Side-chain variation in a minibinder against bacterial ribonuclease H

The starting design was a helical minibinder of 63 residues, modelled with its second and third helices and the loop between them lying against bacterial ribonuclease H, an enzyme that cleaves the RNA strand of RNA–DNA hybrids. Every structure described here was predicted, and every outcome reflects a model's rating of the interface, with nothing measured.

Target sequence: MTLPLVHIYCDGACSPNPGIGGWGSILVSPAHGHARKELSGAEPGTTNNRMELTAALMALRALKSPCQVQLFTDSQYVRNAFQEKWLDKWQRTGWKTAGRQPVQNADLWQALLEQTRVHQVSWNWVRGHSGHVENERADAMAVAARLALAAKLGR

Starting binder sequence: MTLAEFVKMLIEKLKRAGFRDQAVFFEQFLENAGGGHFDSEDKAVLRRFLKKNPEIIKKILAQ

Predicted structure:
């Protein structure tokens, strides 16, 4: 029995960086009438990289049972961590650098890896502004969430 | 010069020569080293880049 297929498109935004950030995620079930779910949120005092991780994490957490996931992101930060096997190293070192400092964003990385043990995630590294309509929509959602929080906090 | 200082110089030379993806990679690499301490796996990442990219290294070291 094969796991249900879900496509996830995600993006984060934080400008200035660091500062107020937003994230956006779109989940689509192509085989089930293209059922669609859109998620977004915002945080004060964050970074682009944290928002990119949050977008992926929140989308995976929204899945109610194990899925086969095609996840689309333009994050070099996420891509490099997987491609250079830094995540494997950090799991062996207990999420510490050689200087005995916590790995940056270890909290989000650990949560994301837990999700990749539940779901079969295939990562698709897309180039920003390259015509991926759903990733462009996710970016717009992240920006809108950031702007809404900025207005709430001070104009 | 320390290894952290060497990597910072490498980043600047990569940017100047137009190797932006490689510069971004080493900015992340430096961040992941935390406080400028490098273990053997960190050093292996650098060695692999140098070995795989001799033409880039030749270009940026020629100044």
């Amino acid at each position: 029995m094969t796991l249900p297929l879900v496509h996830i498109y995600c993006d984060g935004a934080c400008s200035p960086n660091p500062g107020i950030g937003g994230w956006g995620s779109i989940l689509v079930s192509p085989a089930h009438g293209h059922a669609r779910k859109e998620l977004s949120g915002a945080e004060p005092g964050t970074t682009n990289n944290r928002m990119e991780l949050t977008a992926a994490l929140m989308a995976l957490r929204a899945l109610k049972s194990p899925c086969q996931v095609q996840l689309f992101t333009d994050s070099q930060y996420v891509r490099n961590a997987f491609q250079e096997k830094w995540l494997d190293k950090w799991q062996r070192t207990g999420w510490k650098t050689a200087g005995r400092q916590p790995v940056q964003n270890a909290d989000l990385w650990q949560a994301l890896l837990e999700q990749t043990r539940v779901h079969q995630v295939s990562w698709n590294w897309v180039r920003g502004h390259s015509g991926h309509v759903e990733n462009e929509r996710a970016d717009a959602m992240a920006v809108a969430a950031r702007l809404a929080l900025a207005a709430k906090l001070g104009r | 010069m320390t290894l952290a200082e060497f990597v910072k110089m490498l980043i600047e030379k990569l940017k100047r020569a137009g190797f932006r993806d490689q510069a971004v990679f080493f900015e992340q690499f430096l961040e992941n080293a935390g406080g400028g301490h490098f273990d053997s796996e960190d050093k292996a990442v650098l060695r692999r880049f140098l070995k795989k990219n001799p033409e880039i290294i030749k270009k940026i070291l020629a100044q």

On the binder's second helix, F25, Q28 and F29 gathered around target W86, while N32 rested on target W90. Binder Q28 also hydrogen-bonded to target N80 and the backbone of Y77, and binder D21 and E31 hydrogen-bonded to target Q76 and Q104, respectively. Further along the binder, H37 lay against a target loop, and the acidic D39, E41 and D42 faced the target's basic K89 and R92. Each step edited the incumbent, meaning the best design so far, and was judged against it.

The first step was E31Q/H37Y. In the binder's second helix, E31 had lain against target Q104 and hydrogen-bonded to it, while H37, in the following loop, had rested on target A98 and G99. The variant scored about level with the incumbent, and neither edit was kept. Q31 and Y37 reproduced the old contacts, probably because an amide can hydrogen-bond in place of a carboxylate, and either ring can cover a loop of small residues.

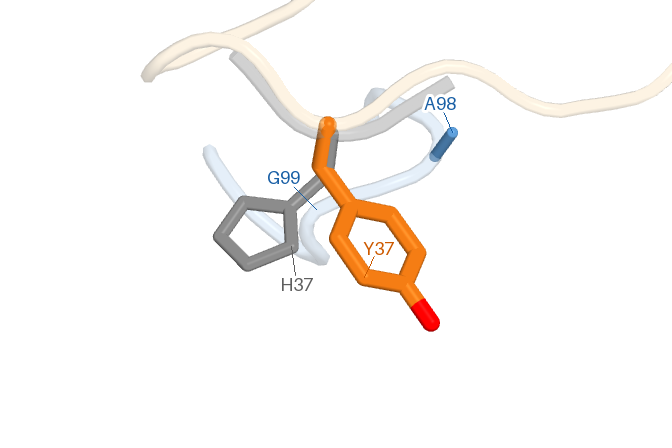
H37Y beside target A98 and G99, with the old side chain in gray, the new one in orange and target residues in blue. Each close-up shows one of several predicted models, with close polar atoms joined by dashes; the text follows the consensus of the predictions, so the two can differ.

The second step, A33K, changed a second-helix alanine that had only grazed target T97, A98 and G99. By the model, this design was far less likely to bind, and it was set aside. It could not be placed on the target with confidence, so its contacts were unknown. A long, positive side chain may have lacked room beside the target loop or been repelled by target K89 nearby.

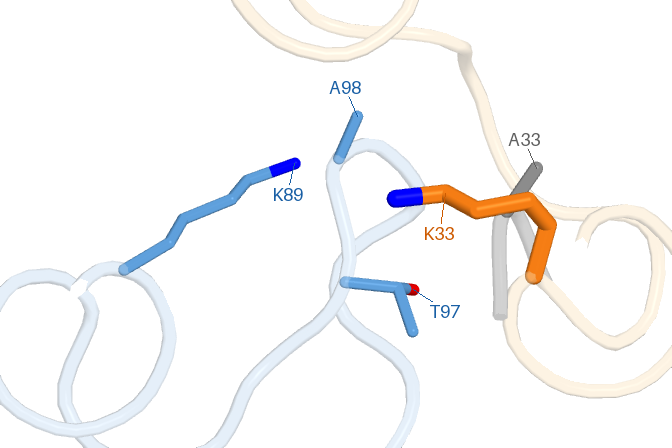
A33K laid onto the earlier design's pose, with target K89, T97 and A98.

In the third step, E31Q/G34H altered the partner of target Q104 together with a loop glycine that had brushed target T97 and G99. The pair scored below the incumbent and was dropped. H34 settled against target Q101, while Q31 lost its hydrogen bond and nearly all contact with Q104. The earlier tolerance of E31Q cast suspicion on the loss of glycine, which permits unusual backbone turns, but G34H was never tested alone.

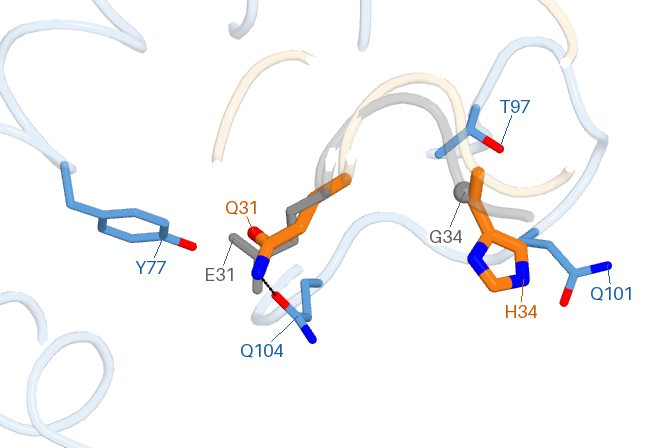
G34H and E31Q with target Y77, T97, Q101 and Q104.

The fourth step made E41L in the third helix, where the glutamate had lain along target K89 and formed a salt bridge with target R92. The result fell far below the incumbent, which stayed in place. No reliable arrangement of the complex emerged. A likely cause was that leucine offered no negative charge to a basic patch of the target.

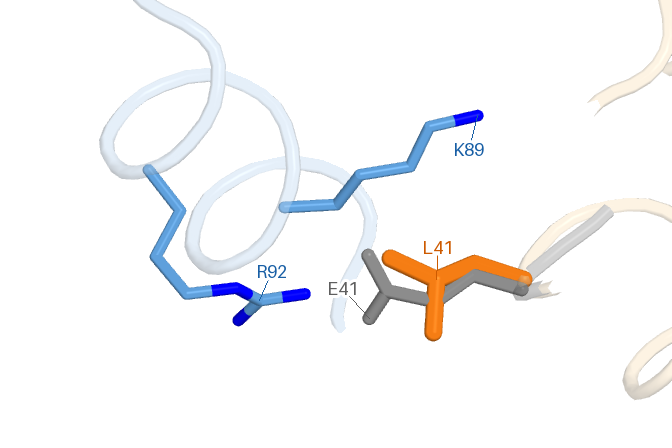
E41L with target K89 and R92.

The fifth step, P54A, replaced a third-helix proline that had no consistent contact with the target. The variant scored above the starting design and became the incumbent. A54 made no lasting contact either, but binder V45 now rested on target E84 and W86, and binder F25 lost its contact with target N80. Proline lacks the amide hydrogen needed for helical hydrogen bonding, so alanine may have made the helix more regular and changed how it met the target.

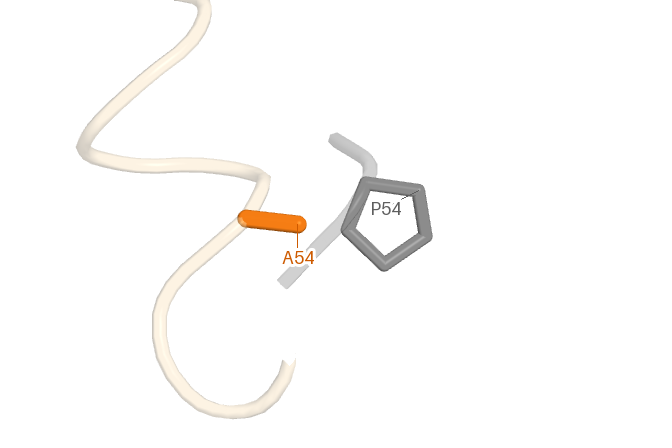
P54A, with no target residue close enough to be drawn.

The sixth step applied E41L to the design now carrying A54, in which E41 still touched target K89 and paired with target R92. The model rated it less likely to bind, though by a smaller margin than before, and E41 stayed. Leucine kept the contact with K89 but had no bridge to R92. Nonpolar contact with the lysine was apparently no substitute for the charge pair.

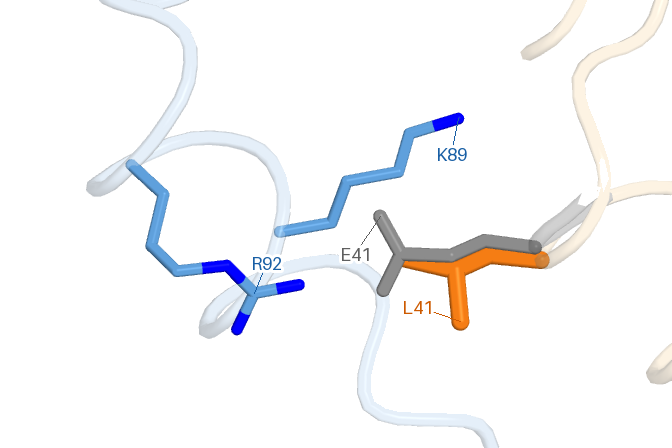
E41L beside target K89 and R92.

The seventh step was H37D/D42N. Binder H37 had covered target A98 and G99, and D42, in the third helix, had formed a salt bridge with target K89. This variant scored below the incumbent and was discarded. D37 only skimmed A98, and N42 held K89 through a hydrogen bond. Elsewhere, binder V24 reached target Q76, and the backbones of binder A33 and target G99 hydrogen-bonded. The loss of the ring, the salt bridge or both may have outweighed these gains.

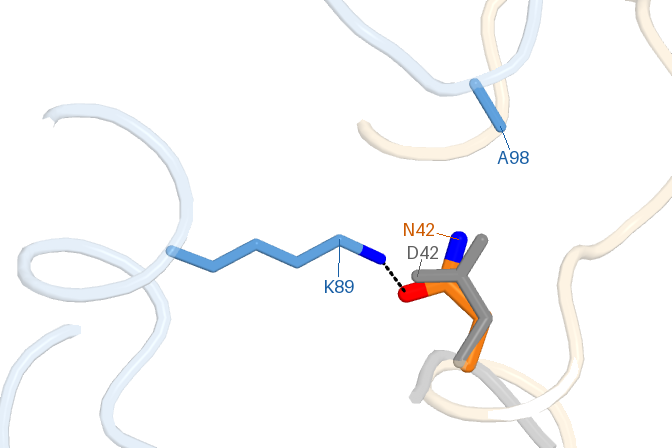
D42N with target K89 and A98.

The eighth step took H37Y alone, again changing the ring that lay on target A98 and G99. The predicted likelihood of binding was essentially unchanged, and histidine remained. Tyrosine covered the same residues, as it had in the first step, which suggested that this loop accepted a flat ring without needing histidine in particular.

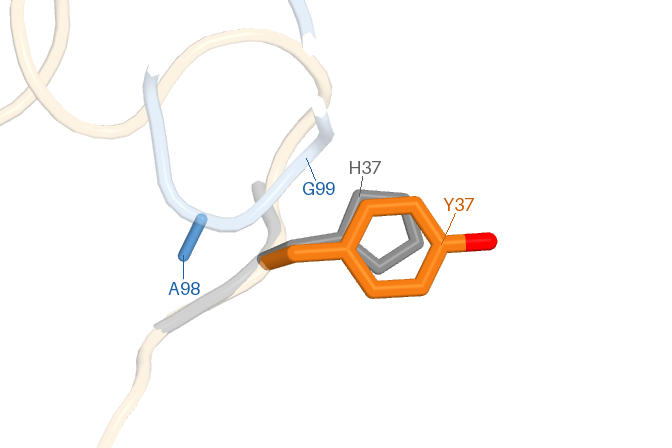
H37Y against target A98 and G99.

The ninth step, F29A, changed a second-helix phenylalanine that had leaned on target W86. By the model the variant was more likely to bind, and A29 joined A54 in the incumbent. Alanine still touched W86, and binder V24 gained contact with target Q76. Since a methyl group was enough to reach the tryptophan, the phenyl ring may have been too bulky for the helix to seat comfortably.

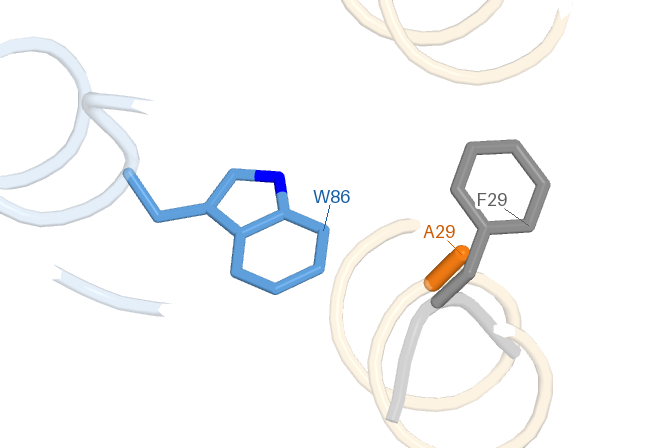
F29A beside target W86.

In the tenth step, V45P replaced the third-helix valine that sat against target E84 and W86. It scored below the incumbent and was not retained. Proline touched the same residues, so the contacts did not explain the decline. Strain in the helix was a plausible cause, consistent with the benefit of removing proline at binder position 54.

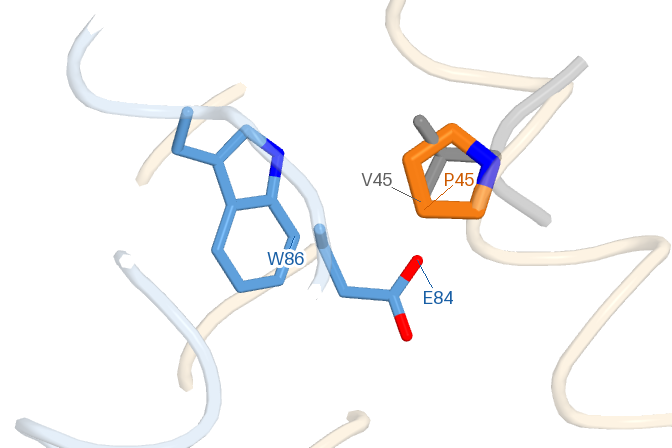
V45P with target E84 and W86.

The eleventh step, A29S, added a hydroxyl to the alanine touching target W86. The two designs scored about the same, and alanine was carried on. Serine made only marginal contact with W86, implying that small size mattered more at this position than close contact with the ring.

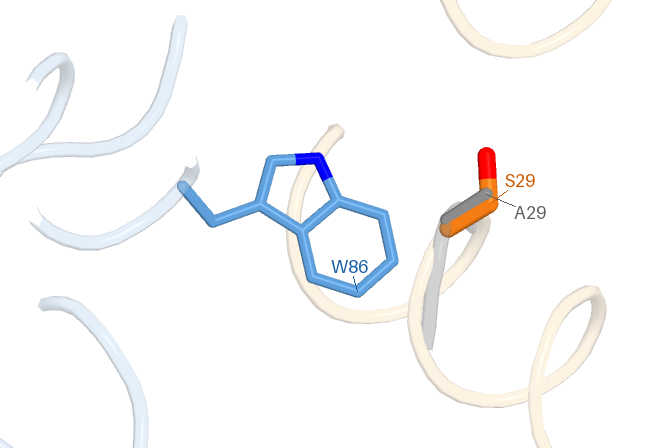
A29S beside target W86.

The twelfth step made F25K in the second helix, where phenylalanine had pressed against target E84 and W86. The variant scored far below the incumbent and was rejected. K25 had just a glancing contact with target N80, and binder V24 and V45 lost their contacts with target Q76 and E84, respectively. Binder F49 came against E84 and W86, and binder D21 hydrogen-bonded to Q76, without making up the difference. A flexible, charged side chain probably could not replace the broad nonpolar cover that F25 gave the tryptophan.

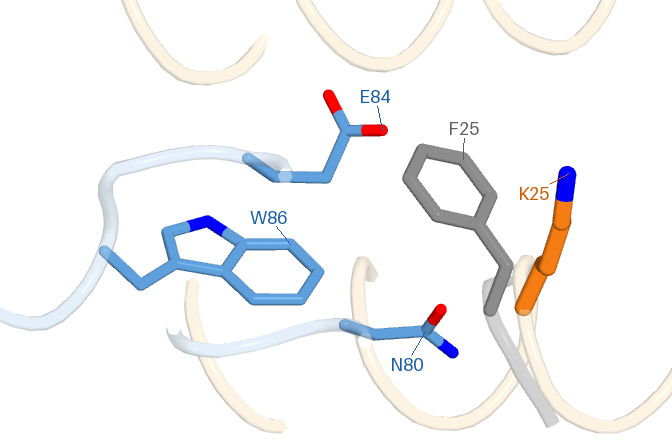
F25K with target N80, E84 and W86.

The thirteenth step was A29I/F49Y. Binder A29 had touched target W86, while F49, in the third helix, had scarcely reached target E84. The model judged the combination less likely to bind, and the incumbent stood. I29 still met W86, but Y49 had no persistent target contact. Binder D21 hydrogen-bonded to target Q76 and binder F25 met target N80, while binder V24 lost the Q76 contact gained with F29A. Renewed crowding at position 29 would fit this pattern, although the tyrosine could also have contributed.

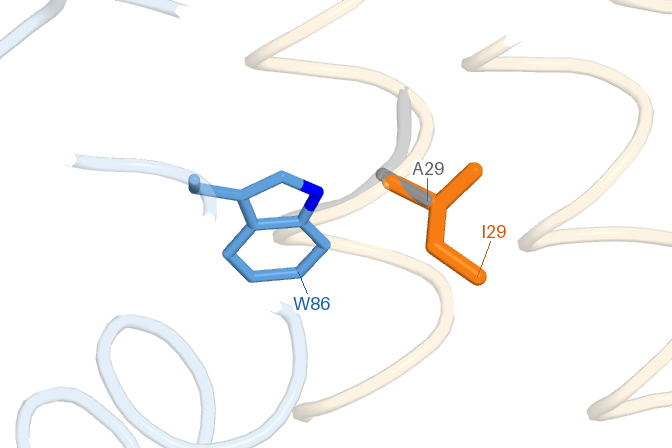
A29I beside target W86.

The fourteenth step, L14S/K52R, changed residues in the first and third helices, neither of which had been in regular contact with the target. The variant scored above the incumbent and replaced it, carrying both edits forward. S14 remained out of the interface, whereas R52 formed a salt bridge with target E84. That bridge was the visible candidate for the gain, but this step could not separate it from an indirect effect of the serine.

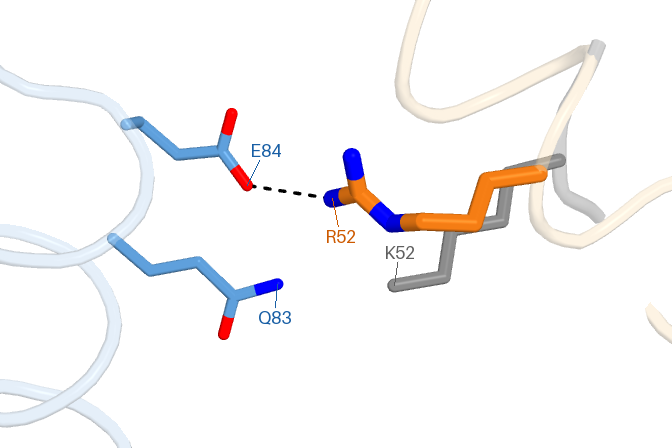
K52R with target Q83 and E84.

The fifteenth step made R48W, at a third-helix arginine that also formed a salt bridge with target E84 in the incumbent. Binding was predicted to be less likely, so arginine was retained. Tryptophan found no stable contact with the target. The position seemed to need a charged partner for the glutamate, which a large neutral ring could not supply.

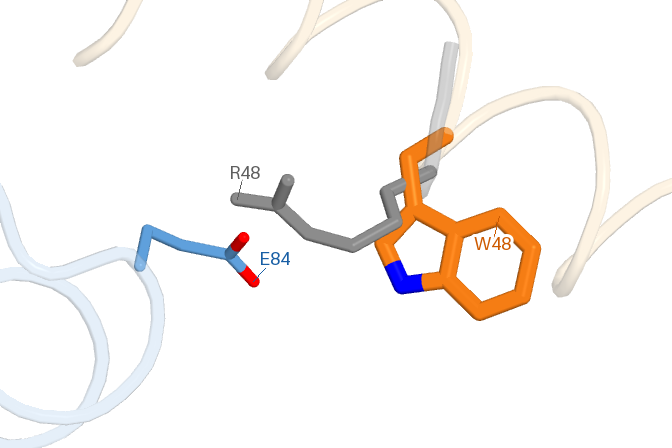
R48W beside target E84.

The sixteenth step, R52K, put lysine back in place of the other arginine paired with target E84. It scored on a par with the incumbent, which kept R52. Lysine made no sustained target contact, so the bridge from this position appeared dispensable. This hinted that L14S had contributed to the earlier gain, in a way that the contacts did not explain.

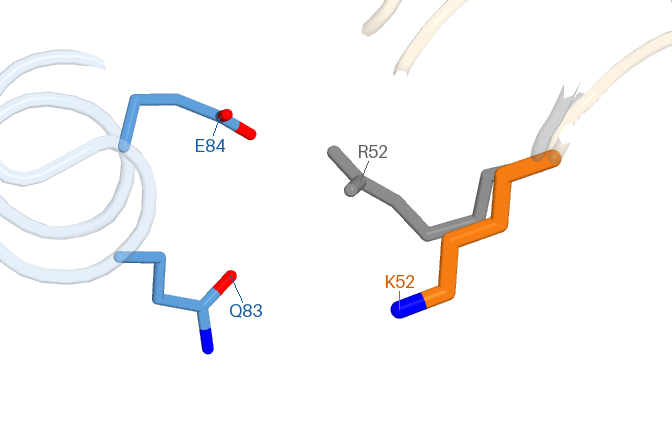
R52K with target Q83 and E84.

The best design overall carried L14S/F29A/K52R/P54A. It scored far above the starting design, and its interface was predicted with confidence.

Final binder sequence: MTLAEFVKMLIEKSKRAGFRDQAVFFEQALENAGGGHFDSEDKAVLRRFLKRNAEIIKKILAQ

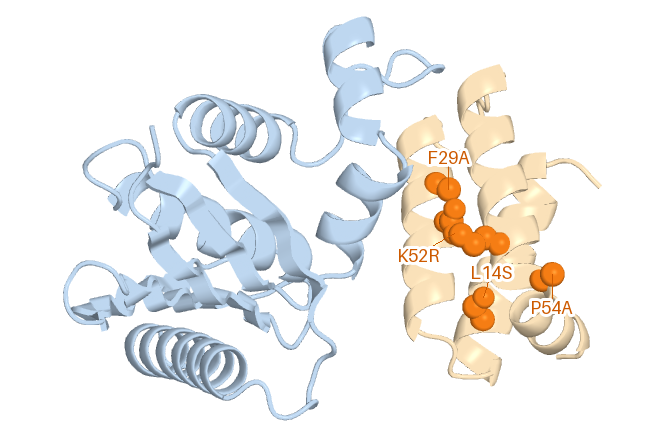
The whole final complex, with the target in pale blue, the binder in pale orange and the side chains that differ from the start as orange spheres.

Taken together, the predictions favored a binder that covered target W86 without crowding it: an aromatic ring at binder position 25, a small alanine or serine at 29, and valine at 45. Binder Q28, hydrogen-bonded to target Y77 and N80, and binder N32, against target W86 and W90, completed this patch, though neither was varied. At the edges, binder D21 and V24 met target Q76, binder E31 met target Q104, and either histidine or tyrosine at position 37 suited the target loop around G99.

The predictions also favored complementary charge, with acidic binder residues at 39, 41 and 42 facing target K89 and R92, and arginine at binder position 48 facing target E84. Single edits supported this most directly at 41 and 48, while 52 accepted arginine or lysine. The model disfavored lysine at binder position 25 or 33, nonpolar replacements at 41 or 48, and proline at either position examined in the third helix, even where it lay away from the target.